# Fitting a minibinder to an HxlR family regulator

An arginine projects from a strand of our target, a bacterial HxlR family transcriptional regulator, and hydrogen bonds to the backbone of an 84-residue minibinder. Nearby, the target's helices offer a mix of charged and small side chains.

Target sequence: MRRTSFADWPCPVARTMDLLGDQWTMLVLRECFRGLTRFDEFAASLGIARTTLTERLDRLTGAGLLSRQRYQSRPPRYEYVLTESGRDFLPALAALMRWGEQWLMDGDPGTTVRHADCGRTAHGVVICSSCGEPLTNGTVRV

Starting binder: MTPVEREAEELSAFLKRIIALLEPLVGDGLPDNPGPDPELDRINDAALVAAFRLRDATSENLEEVVADARALRDEIVRKLGVSQ

Folding the sequences together gives this model.
């Protein structure tokens, strides 16, 4: 794994990769969006080693994307709840999923995302913040 | 719906019921919070794994995933005396 830190780079993508750019951290967030909140759920769904999962949850909590909260006192039960910044990652994940579905799945859609408001299968669309037009491979020039 | 797909739905529902039943009796997966009965912790963990395997099953592996889940259900029924 790369040991280079991007924490001081003037590039938001590089800083995002410093936080989320390993094998597991973004997949933990994906399971959060699928409704998982408990350590044993993450461990079971991902097949990730418990020490690695602890490190990734600590990183996400320390960066403020998750909050560890007790939801039951007897016996004590804990959950990892998405914060505002954690929830705000969902559109980026949806765009990543669309790209992966398009180019990496060989025609098999794999896991899909359902839009809660309309109830239909959805994928991320990225628009220009200035004019509202989609940012697609045909509308962006270098 | 195929018979194996219907069985997958039934097994998934069974496993979710077991996980809910066991929740007050088992640990939460953190190293410092085991439940009082290690066998129940083991069964709960196996049920979670099987439930997520069923959630993620493809047409290519569905029969294998269902067979594994069925074997686990049979073990759970035998050990805990619960109904299918």

That arginine is Arg77, and it meets the end of the binder's first helix and the following loop. The binder's second helix lies across the target from Asp40 to Ser45. Each candidate below modifies the incumbent, the best design so far. Structures and outcomes alike are computed, not measured, with each effect reflecting a model's assessment of the interface.

## F52Y

With F52Y, the binder is predicted to bind more tightly. Phe52, on the second helix, rests against the target's Leu36, Glu41, Ala44 and Ser45, and tyrosine keeps the same neighbors. Its hydroxyl may suit this partly polar patch, although no new hydrogen bond appears. This candidate becomes the incumbent.

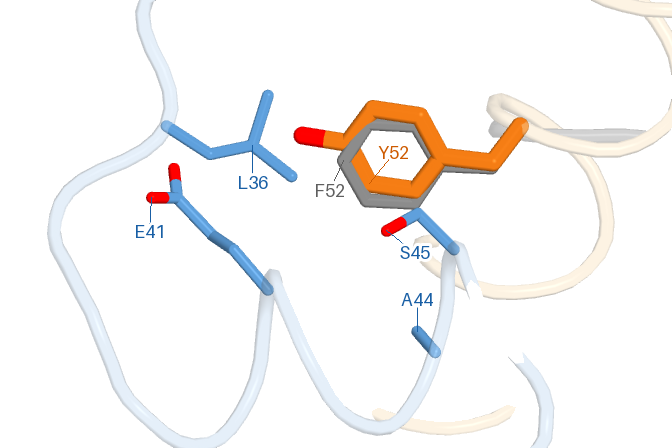
F52Y beside target Leu36, Glu41, Ala44 and Ser45, with the old side chain gray, the new one orange and target residues blue. The close-ups each come from a single predicted structure, whose polar contacts are dashed; the discussion ignores those that don't recur across predictions.

## E23Y and D28G

Pairing E23Y with D28G makes predicted binding far weaker. In the incumbent, Glu23 on the first helix forms a salt bridge with target Arg38, while loop residue Asp28 bonds backbone to backbone with target Asp40. The candidate cannot be placed reliably. Lost charge and a floppier loop are both plausible causes.

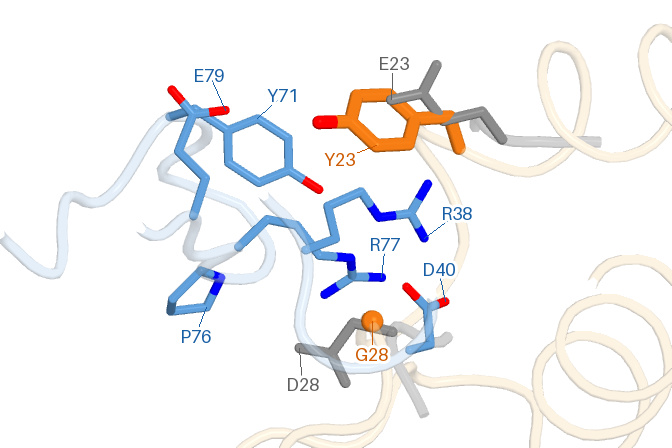
E23Y and D28G, with target residues including Arg38, Asp40 and Arg77.

## L30F and R55W

The candidate carrying L30F and R55W is predicted to bind much more weakly. Beforehand, the loop's Leu30 leans on target Phe39, and Arg55 on the second helix pairs with target Glu31. Both replacements are bulky, and tryptophan cannot make that salt bridge, but the new complex is too uncertain to show what goes astray.

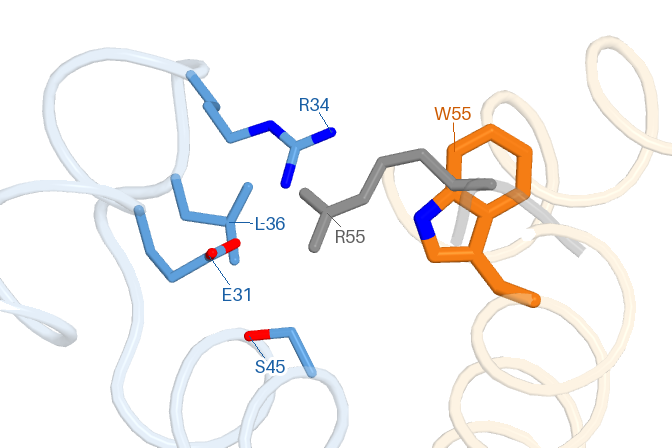
R55W laid onto the earlier design's pose, near target Glu31, Arg34, Leu36 and Ser45.

## G27K and N44Y

G27K and N44Y together give far weaker predicted binding. Lys27 in the loop touches target Asp40 but brings a positive charge near target Arg50. On the second helix, Tyr44 only grazes the target, as asparagine did. The loop's contacts shift, and Asp28 loses its backbone bond to target Asp40, suggesting repulsion or a need for glycine's flexibility.

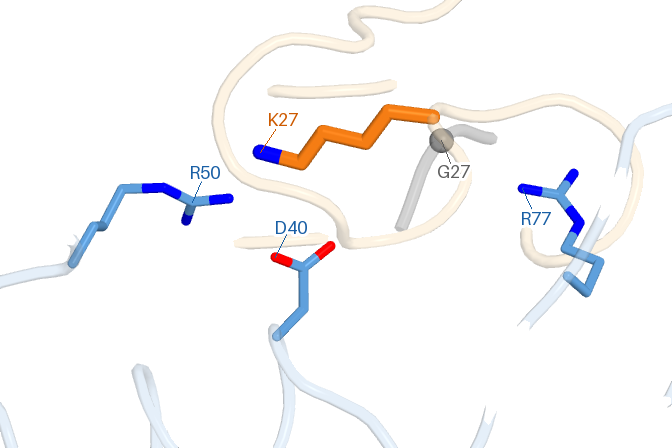
G27K with target Asp40, Arg50 and Arg77.

## E23Y and L30G

With E23Y and L30G, the design is expected to bind more weakly. Tyr23 lies against target Arg38 and Tyr71 and hydrogen bonds to the latter, but gives up the Arg38 salt bridge. Gly30 hardly reaches target Phe39, where the binder's Pro31 now settles. The new contacts may not repay the lost charge pair.

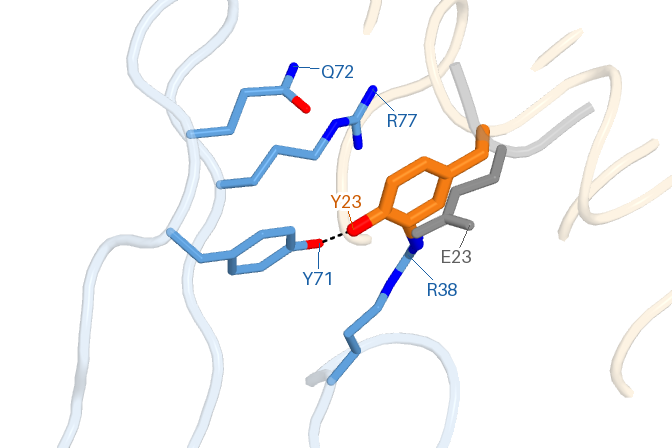
E23Y among target Arg38, Tyr71, Gln72 and Arg77.

## N33E and Y52F

Combining N33E and Y52F weakens predicted binding sharply. The incumbent's Asn33, in the loop, hydrogen bonds to the backbone of target Pro76, a bond that glutamate's charged side chain could not donate. Phe52 undoes the earlier gain. Both may contribute, though the candidate has no dependable pose to inspect.

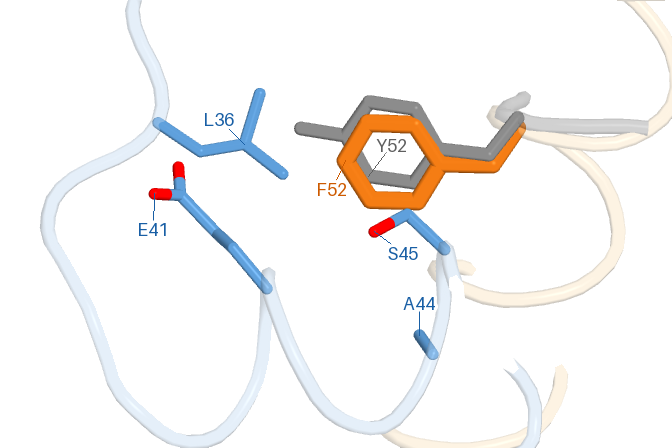
Y52F beside target Leu36, Glu41, Ala44 and Ser45.

## E23D and P31F

The E23D and P31F candidate is predicted to bind more weakly. Asp23 keeps the negative charge and has a backbone bond to target Arg77, yet loses the salt bridge to Arg38, perhaps because it is shorter. In the loop, Phe31 meets target Arg50 and Thr51, where proline had no lasting contact. Extra packing does not guarantee a gain.

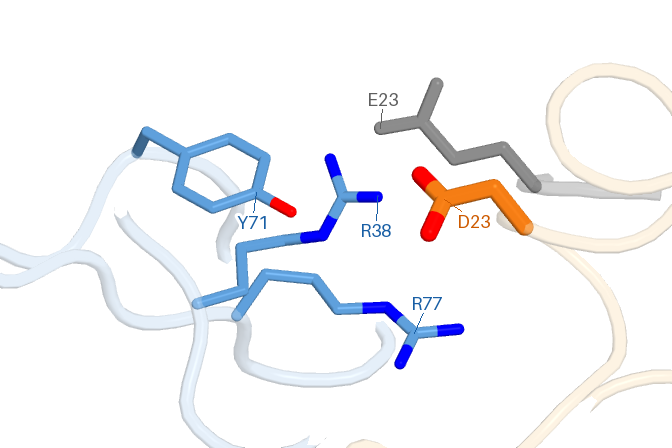
E23D with target Arg38, Tyr71 and Arg77.

## V49L and Y52L

Predicted binding is much weaker after V49L and Y52L. The incumbent's Val49 and Tyr52 sit about a helical turn apart, both against target Ala44. Enlarging one and removing the other's flat ring could spoil their shared fit, but the model finds no convincing arrangement to confirm this.

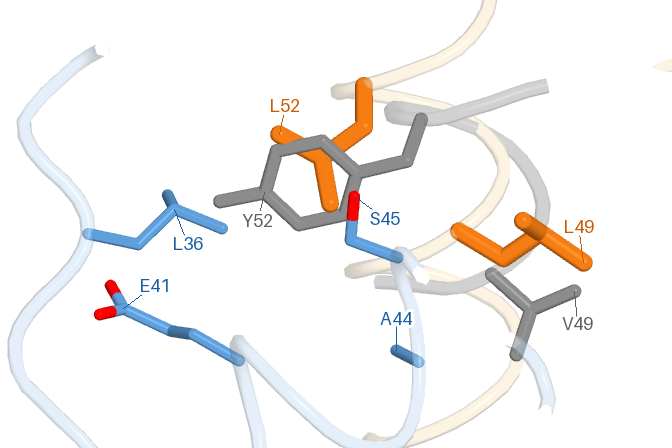
V49L and Y52L facing target Leu36, Glu41, Ala44 and Ser45.

## R55S

R55S alone leaves a design predicted to bind far more weakly. The binder's Arg55 pairs with target Glu31 and lies along target Arg34, despite their like charges. Serine offers neither the charge nor the reach, and the binder's placement becomes uncertain. Together with the candidate carrying R55W, this suggests that Arg55 is an anchor.

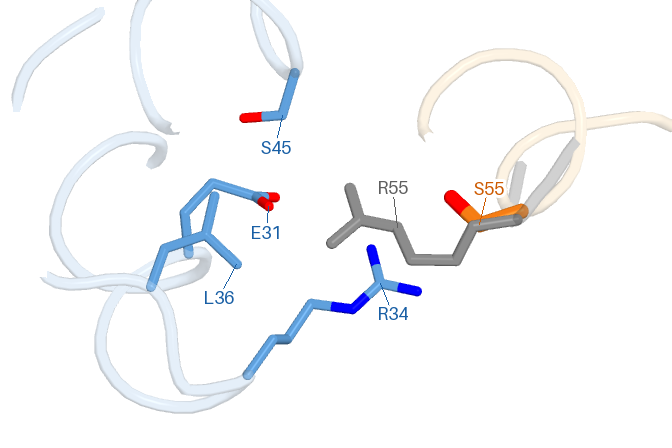
R55S overlaid on the earlier design's pose, with target Glu31, Arg34, Leu36 and Ser45.

## L30N and Y52F

L30N with Y52F lowers the predicted affinity. Asn30 still touches target Phe39, and Phe52 keeps tyrosine's partners. Among other shifts, the binder's Arg55 trades packing on target Arg34 for a hydrogen bond to Ser45. The contacts give no clear explanation, though the result agrees with the earlier preference for Tyr52.

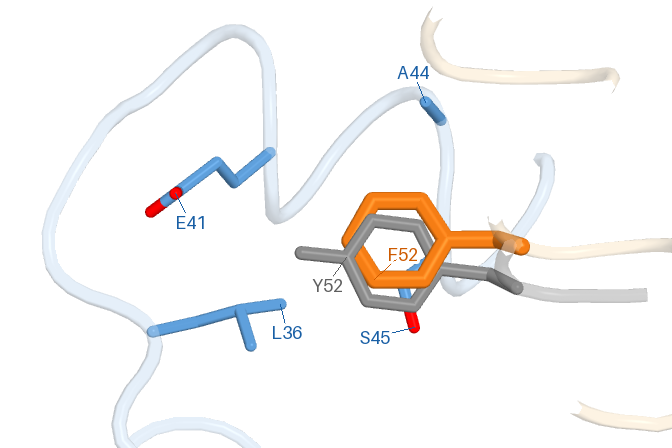
Y52F against target Leu36, Glu41, Ala44 and Ser45.

## N44Y and D45F

With N44Y and D45F, the design is predicted to bind more tightly. Asp45, on the second helix, paired with target Arg50 in the starting design but has no stable partner in the incumbent. Phe45 covers target Ala43 and Ala44, whose methyl groups suit a nonpolar ring, while Tyr44 merely brushes Arg38 and Asp40.

Elsewhere, the binder's Leu48 gains packing against target Glu41 and Ala44, and Glu23 gains a salt bridge to target Arg77, although Asp28 loses its backbone bond. Better packing is a likely reason, but neither change is tested alone. Both carry forward with Tyr52.

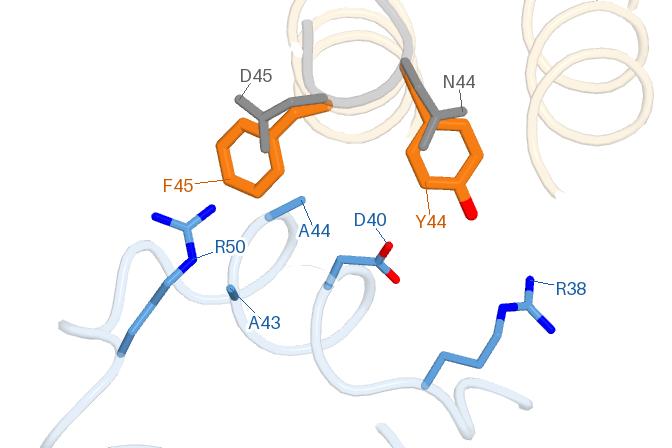
N44Y and D45F with target Arg38, Asp40, Ala43, Ala44 and Arg50.

## P3A and E60K

P3A and E60K yield weaker predicted binding. Neither position, one early in the first helix and the other in a loop, holds a steady contact with the target before or after. A backbone hydrogen bond appears from binder Gly29 to target Asp40, which leaves the decline unexplained.

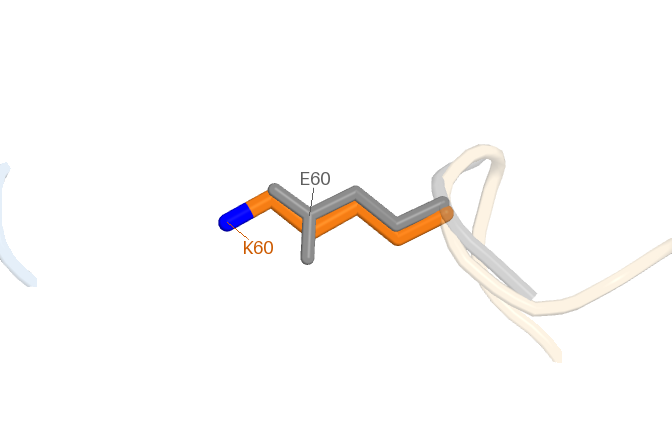
E60K, with no target residue close enough to draw.

## E23Y

On its own, E23Y is predicted to weaken binding. The incumbent's Glu23 hydrogen bonds to target Tyr71 and holds Arg77 through both a salt bridge and its backbone. Tyr23 replaces these with packing against Arg38 and Tyr71. Although the binder's Asp28 and Asp-neighboring loop regain hydrogen bonds, this arginine-rich corner appears to prefer glutamate.

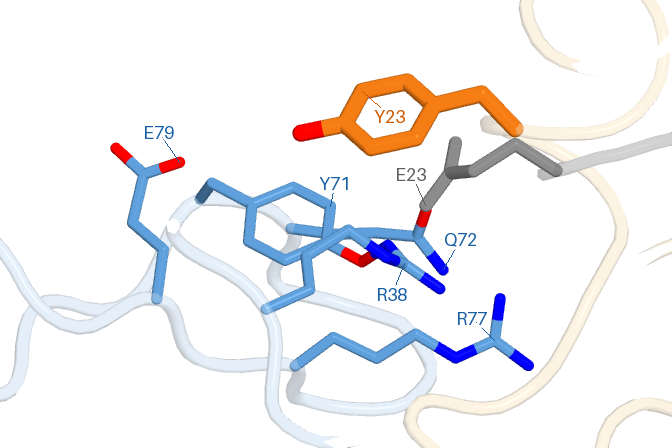
E23Y near target Arg38, Tyr71, Gln72, Arg77 and Glu79.

## Y44E

The Y44E candidate is expected to bind more weakly. Where Tyr44 skims target Arg38 and Asp40, glutamate puts a negative charge beside Asp40. The binder's Leu48 also loses contact with target Ala44. Repulsion is a reasonable explanation, since charges can act even where side chains scarcely touch.

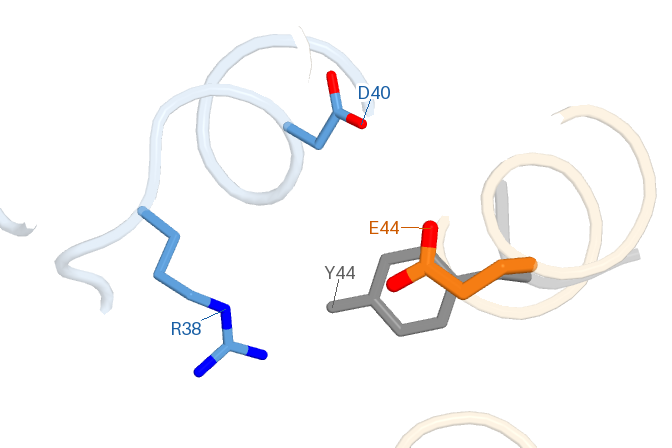
Y44E next to target Arg38 and Asp40.

## P3A and E23Y

Together, P3A and E23Y reduce predicted affinity. Ala3, like proline, has no regular partner on the target. Tyr23 rests on target Arg38 and Tyr71, hydrogen bonding to the latter, and the binder's loop gains hydrogen bonds too. The salt bridge to target Arg77 is again missing, which may outweigh those additions.

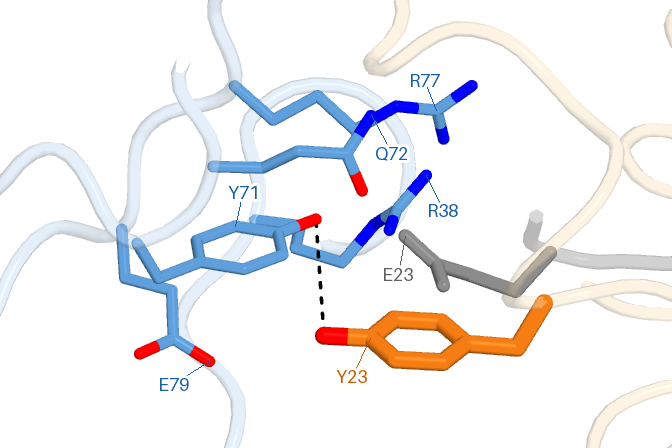
E23Y with target Arg38, Tyr71, Gln72, Arg77 and Glu79.

## V26T and L30G

The candidate with V26T and L30G is predicted to bind more tightly. In the loop, Thr26 keeps valine's branched shape and backbone bond to target Arg77, and its hydroxyl adds a side-chain hydrogen bond. Gly30 gives up most of the contact with target Phe39.

The binder's Glu23 regains its salt bridge to target Arg38, while the backbones of Pro24 and Asp28 bond to target Gln72 and Asp40, respectively. Binder Leu48 slips off Ala44. Glycine may let the loop settle, but it also appeared in a losing candidate, so its contribution is unclear. Both changes are kept.

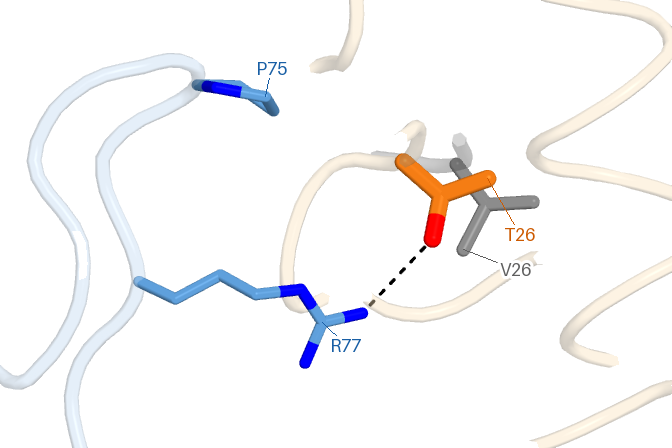
V26T beside target Pro75 and Arg77.

## What this target wants

The best design carries V26T, L30G, N44Y, D45F and F52Y. It is predicted to bind far more tightly than the starting binder, with a confidently modelled interface.

Final sequence: MTPVEREAEELSAFLKRIIALLEPLTGDGGPDNPGPDPELDRIYFAALVAAYRLRDATSENLEEVVADARALRDEIVRKLGVSQ

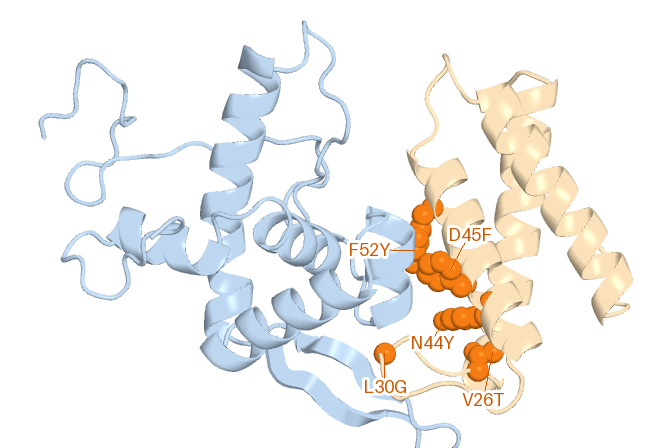
The whole final complex, with the target pale blue, the binder pale orange and side chains that differ from the start as orange spheres.

Around target Arg38 and Arg77, the predictions favor polar partners: glutamate at binder position 23, and a loop that offers its backbone for hydrogen bonds, with Thr26 and Gly30 favored as a pair. In the final design, the binder's Tyr44 also lies against Arg77 and hydrogen bonds to it.

Along the second helix, they favor Phe45, Leu48, Val49 and Tyr52 covering the patch around target Ala44, with tyrosine preferred to phenylalanine at 52. Beyond them, the binder's Arg55 and Asp56 complement target Glu31 and Arg34.

The predictions argue against tyrosine at binder position 23, glutamate at 44 and the loss of Arg55. Aspartate at 23, lysine at 27, glycine at 28, glutamate at 33 and leucines at 49 and 52 also look unfavorable, though that evidence comes only from paired changes.